A cysteine on a helix of the target sat among small hydrophobic side chains, ringed by lysines, an arginine and an acidic loop. This was the site for a 74-residue minibinder against 16S rRNA (guanine(966)-N(2))-methyltransferase RsmD from Clostridia.

Target sequence: MRIIGGKHKGRKLRSFDGTDVRPTSDRAREALFNIFQTKIFGCDFYDGFCGSGAVGIEALSRGANVVMTDISPLSVKLTNENLAMIAEKAEVAESDCLKYLSNTKKRFDIIFLDPPYATDLGKKALAVVSCRGLLKEGGFAIFESDKEYVEAFDEIAFIRSRKYGKAIFNIYGKK

Starting binder: MNIKIIAKKSGKLSVFFVKDKDGFYEPFVFDRDFKSKKEILDVLIENAEDEDVKKQLEELKKLENWEDYIIEIN

In silico complex, binder last:
Amino acid sequence: MRIIGGKHKGRKLRSFDGTDVRPTSDRAREALFNIFQTKIFGCDFYDGFCGSGAVGIEALSRGANVVMTDISPLSVKLTNENLAMIAEKAEVAESDCLKYLSNTKKRFDIIFLDPPYATDLGKKALAVVSCRGLLKEGGFAIFESDKEYVEAFDEIAFIRSRKYGKAIFNIYGKK
Amino acid sequence: MNIKIIAKKSGKLSVFFVKDKDGFYEPFVFDRDFKSKKEILDVLIENAEDEDVKKQLEELKKLENWEDYIIEIN
């Protein structure tokens, strides 16, 4: 797995040795960052289910201010190892995404949500993002799923879905 | 009593933030409507995974004025 763009382009990152976390393909990760390429430098970016840190570290390499959370201590350890390999620091916390979103005082330009498939965590996280007004003006919440997810929320609105292989990015914007 | 329950709708989803004794909000999100504050409190107690939050909700239920601690926001 390699960093695709920014300061650390081409650097290798470690991934899980097991099969309990699906890797986002390089093509899918590249496509994700094309969605917001004009907003990424200097933005506030949240990666709520960070896993190995692949997405959050890509954002960091492209000049974002990144917060990464995962409920798994193994994920937090791997993410910190990957940050150390590229000589970078970022906020990485062992936390439930819904609890983090419910208590943070931060607002974000981009919120990325890649929960385990077959859970309702993505829709719940979008509901919290809406209820707490966590997107800055012009901000996006992106929910990666295996099926298109379209739902009405009070403070964020569905814009479109984009499919790259098996990954679907459901894009919501601040109303 | 330090507990506070913020109840809010977002589309079809009912969202609750329960402020615990330490000032942290425990989130609850349900894909359903609720008909009363009593139903809200009973369902929150049933679904609380944090023992301190659950105990605080149970103590809230014993108060004569418990409904005042549930704040519904549009």

All structures and outcomes here were computed, and none was confirmed by experiment. Each variant was built on the working design, the best binder up to that point.

## Variant 1

Binder Lys8 to Phe, Ser10 to Val and Tyr25 to Gln came together. Lys8 had hydrogen-bonded to target Cys131, Ser10 to target Ser130 and Asp154, and the Tyr25 backbone to target Asn103. Predicted binding was much weaker, and the binder could not be placed reliably. Losing two hydrogen-bonding side chains may have contributed.

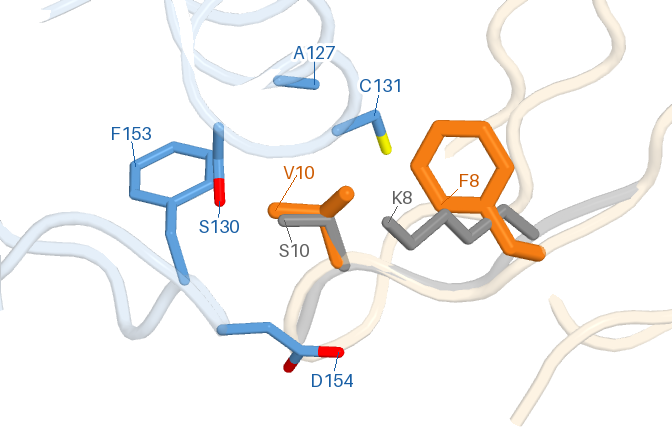
Ser10 to Val and Lys8 to Phe, overlaid on the earlier pose near target Cys131 and Asp154, with old side chains gray, new ones orange and target residues blue. Here and below, any dashes link polar atoms that lie close in one sampled model; only those that persist from model to model count as bonds in the text.

## Variant 2

The binder took Gly11 to Val, Leu13 to Glu and Glu26 to Arg. The Gly11 backbone had bonded to target Asp154, Leu13 had grazed the target, and Glu26 had formed a salt bridge with target Lys99. This variant came out behind in the prediction. Binder positions 10 and 11 lost their hydrogen bonds, and Arg26 brought a positive charge beside Lys99; either could have hurt.

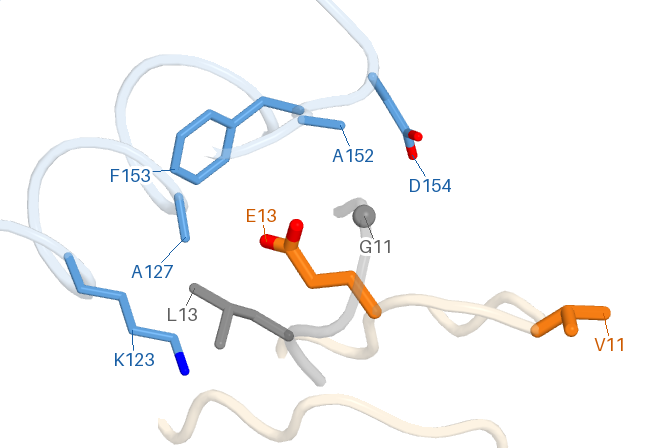
Leu13 to Glu and Gly11 to Val near target Phe153 and Asp154.

## Variant 3

Glu26 to Asp shortened the binder's partner for target Lys99, while Pro27 to Glu replaced a ring resting against target Leu98, Lys99 and Ser102. The pair was predicted to weaken binding greatly. No dependable complex emerged, possibly because a carboxylate substituted poorly for the nonpolar ring.

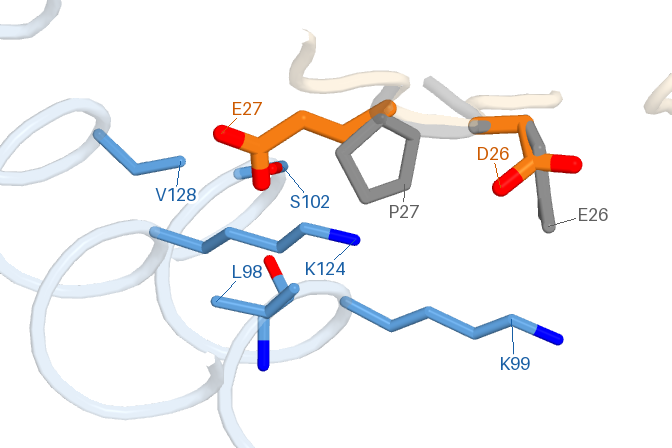
Pro27 to Glu and Glu26 to Asp, overlaid on the earlier pose near target Leu98 and Lys99.

## Variant 4

Binder Tyr25 to Phe removed the hydroxyl from a residue hydrogen-bonded to target Asn103. Predicted binding was essentially unchanged, and Tyr25 stayed. The bond persisted, presumably because it used the binder's backbone.

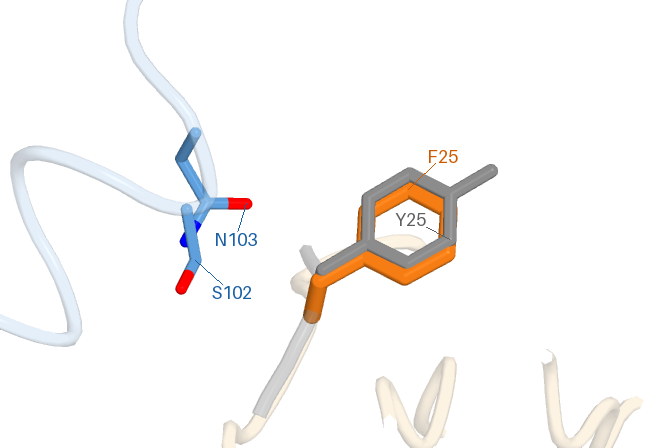
Tyr25 to Phe beside target Ser102 and Asn103.

## Variant 5

Lys12 to Arg altered a binder loop residue that only brushed target Glu151 and Ala152. The prediction was about level, so Lys12 remained. Arginine formed a salt bridge with Glu151, perhaps offset by binder Ser10 losing its bond to target Asp154.

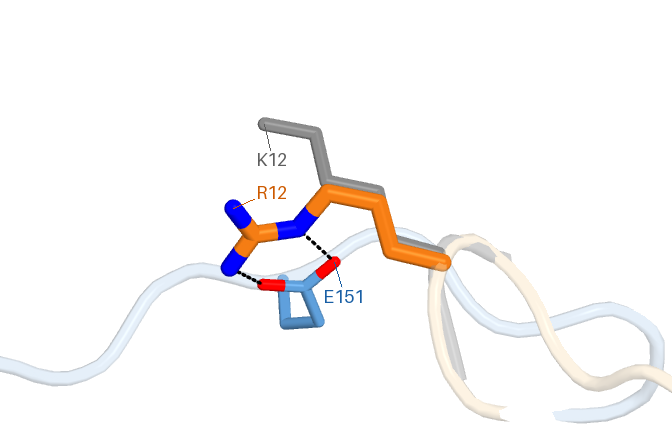
Lys12 to Arg beside target Glu151.

## Variant 6

Binder Lys9 to Arg accompanied Phe17 to Met. Lys9 had scarcely reached the target, whereas Phe17 had nestled among target Ser102, Val128, Cys131 and Arg132. Predicted binding was weaker. Arg9 stayed peripheral and Met17 retained only Arg132, suggesting that a flexible chain could not replace the broad ring.

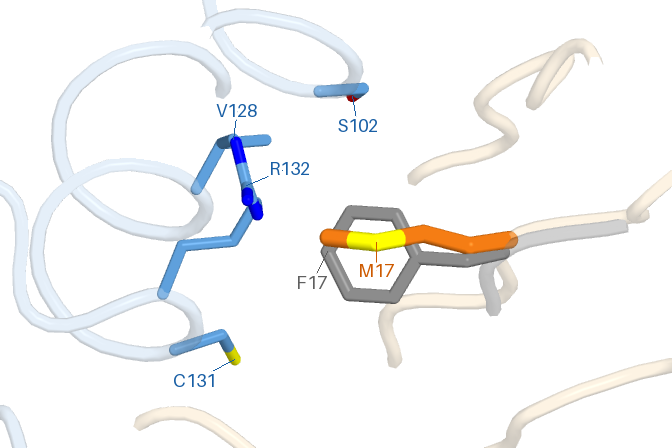
Phe17 to Met among target Ser102, Val128, Cys131 and Arg132.

## Variant 7

The binder's third strand received Tyr25 to Phe, Glu26 to Asp and Val29 to Leu, at positions touching target Asn103, Lys99 and Lys124, respectively. The variant fell far behind in the prediction, with no trustworthy placement. Since Phe25 had been tolerated alone, Asp26, the larger Leu29 or the combination was the likelier cause.

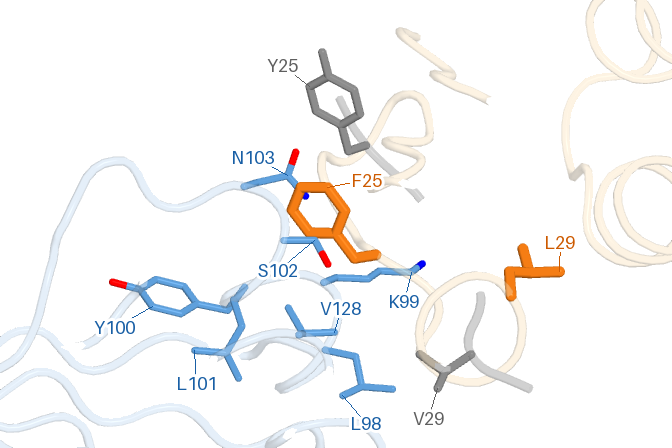
Tyr25 to Phe and Val29 to Leu, overlaid on the earlier pose near target Leu98, Asn103 and Val128.

## Variant 8

Binder Ser10 to Ala was paired with Asp31 to Glu. Ser10 had hydrogen-bonded to target Ser130 and Asp154, and Asp31 had formed a salt bridge with target Lys123. Predicted binding was stronger, and this became the working design.

Ala10 lay against target Ala127 and Phe153, while Glu31 kept the bridge. The binder loop also traded a backbone bond from Gly11 to target Asp154 for one from Lys12 to target Glu151. A methyl group may have suited this nonpolar spot better than a hydroxyl, though neither substitution was tested alone.

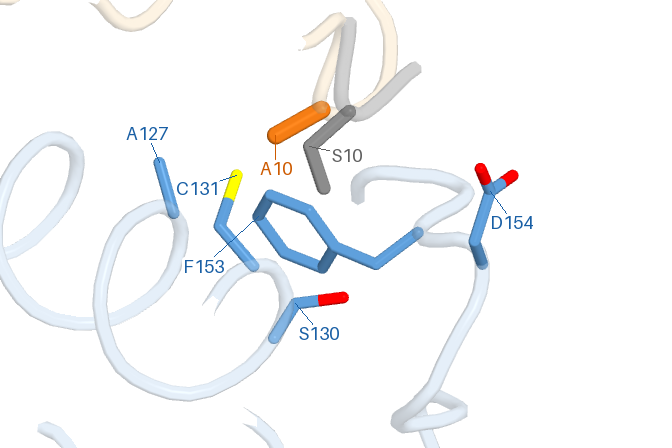
Ser10 to Ala near target Ala127, Ser130 and Phe153.

## Variant 9

Ala10 to Leu and Phe17 to Met changed the binder's contact with target Ala127 and Phe153 and its ring beside target Cys131. Together they were predicted to weaken binding sharply. Leu10 also reached target Asp154, but Met17 touched only target Ser102, binder Lys8 lost its bond to Cys131, and binder Leu13 left target Lys123 and Ala127. Crowding at position 10 may have compounded the loss of the ring.

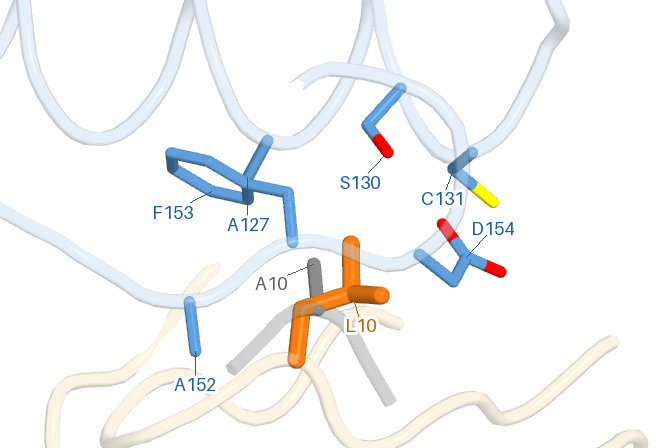
Ala10 to Leu near target Ala127, Phe153 and Asp154.

## Variant 10

Binder Lys12 to Asp reversed the charge of a residue whose backbone bonded to target Glu151. The prediction hardly moved, and Lys12 was retained. The bond survived despite the neighboring negative charges, suggesting that the backbone mattered more than the side chain here.

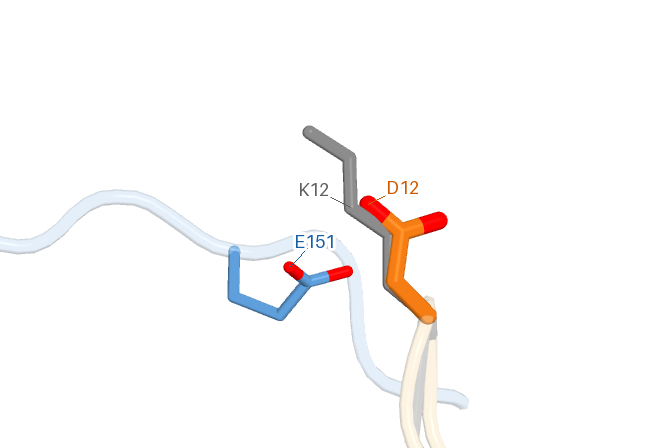
Lys12 to Asp beside target Glu151.

## Variant 11

Glu26 to Thr removed the binder's salt bridge to target Lys99. The variant came out far ahead in the prediction and became the working design. Thr26 made no consistent target contact, so the contacts did not explain the gain. Threonine's preference for strands may have steadied the binder's sheet.

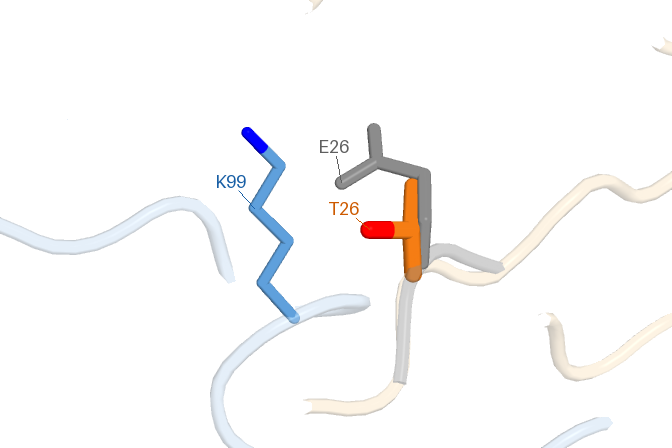
Glu26 to Thr near target Lys99.

## Variant 12

Asp22 to Asn, Lys62 to Glu and Trp66 to Phe involved binder residues with no lasting hold on the target. They were predicted to strengthen binding, and all were carried forward. The new residues also lacked steady contacts, so any benefit was probably indirect and could not be assigned to one of them.

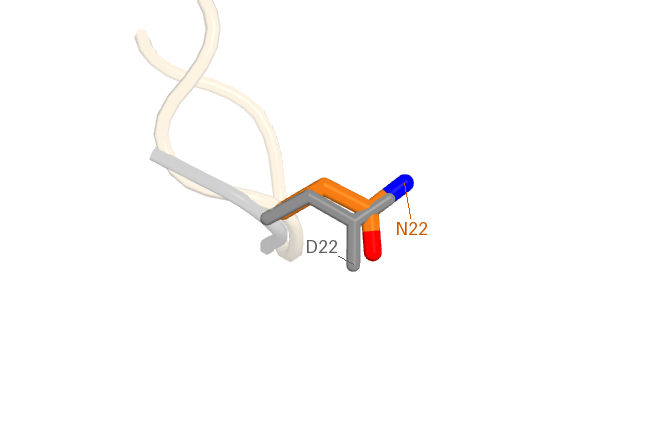
Asp22 to Asn, with no target residue close enough to draw.

## Variant 13

Binder Phe17 to Asp put a charge where the ring had met target Ser102, Val128, Cys131 and Arg132. Predicted binding was far weaker. Asp17 hydrogen-bonded to Ser102 and formed a salt bridge with Arg132, but no longer covered Val128 or Cys131. Polar bonds apparently could not repay the lost hydrophobic packing.

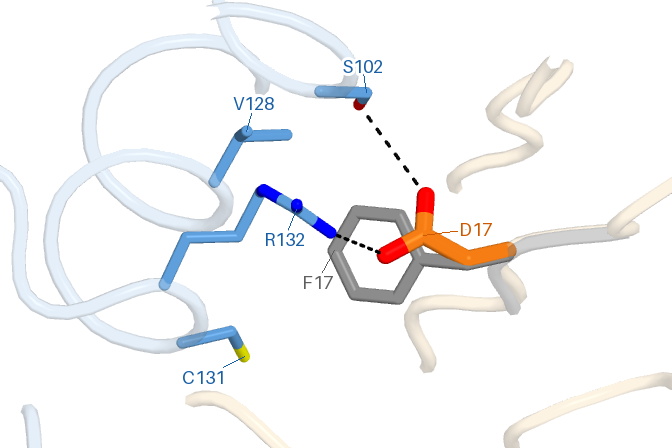
Phe17 to Asp among target Ser102, Val128, Cys131 and Arg132.

## Variant 14

Ala10 to Val enlarged the binder residue facing target Ala127 and Phe153. It came out behind in the prediction. Val10 kept only Phe153, binder Leu13 lost Ala127, and binder Lys8 exchanged its bond to target Cys131 for a salt bridge with target Asp154. Similar shifts had accompanied Leu10, suggesting that extra bulk displaced neighboring contacts.

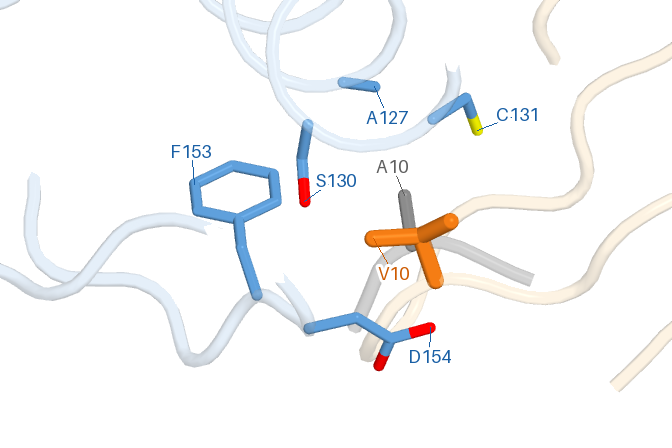
Ala10 to Val near target Ala127, Cys131 and Phe153.

## Variant 15

The binder received Lys12 to Phe, Phe17 to Glu and Glu31 to Pro, at positions contacting target Glu151, the patch around Cys131, and Lys123. Predicted binding was much weaker, and the bound arrangement was uncertain. Another acid at position 17 was a plausible cause, though proline also could not form the Lys123 bridge.

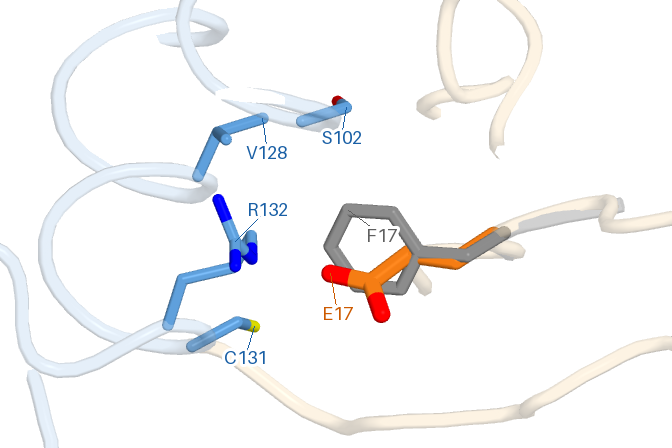
Phe17 to Glu, overlaid on the earlier pose near target Val128, Cys131 and Arg132.

## Variant 16

Asn74 to Glu changed the binder's C-terminal residue, which had skimmed target Asp154. Predicted binding stayed about the same, and Asn74 was kept. Glu74 made no regular contact, consistent with a peripheral position.

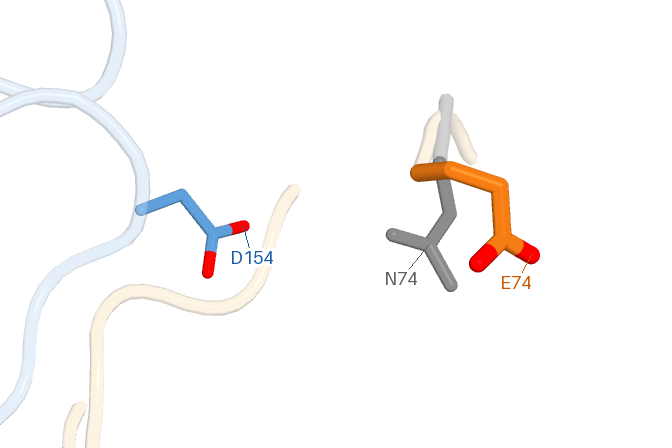
Asn74 to Glu near target Asp154.

## What the predictions favored

The best design was variant 12, with far stronger predicted binding than the start and a confidently modelled interface. It carried Ser10 to Ala, Asp22 to Asn, Glu26 to Thr, Asp31 to Glu, Lys62 to Glu and Trp66 to Phe.

Final binder: MNIKIIAKKAGKLSVFFVKDKNGFYTPFVFERDFKSKKEILDVLIENAEDEDVKKQLEELKELENFEDYIIEIN

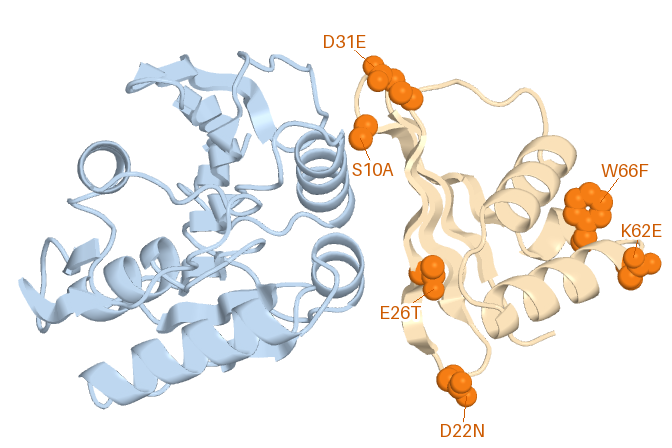
The final complex, with the target pale blue, the binder pale orange and side chains differing from the start as orange spheres.

The predictions favored an aromatic ring at binder position 17 over target Val128 and Cys131, a small nonpolar residue at 10 against target Ala127 and Phe153, and threonine at 26 over a salt-bridging glutamate. Around these, binder Lys8 and Val15 met target Cys131, Leu13 and Val29 met target Lys124, Pro27 met target Leu98, and an acid at 31 paired with target Lys123. Binder positions 12 and 25 bonded through their backbones and tolerated the single substitutions tried.

The clearest things to avoid were an acid at 17 and added bulk at 10. Methionine at 17 and replacements of Lys8, Pro27 or Val29 also fared poorly in the predictions, but were tested only in combinations.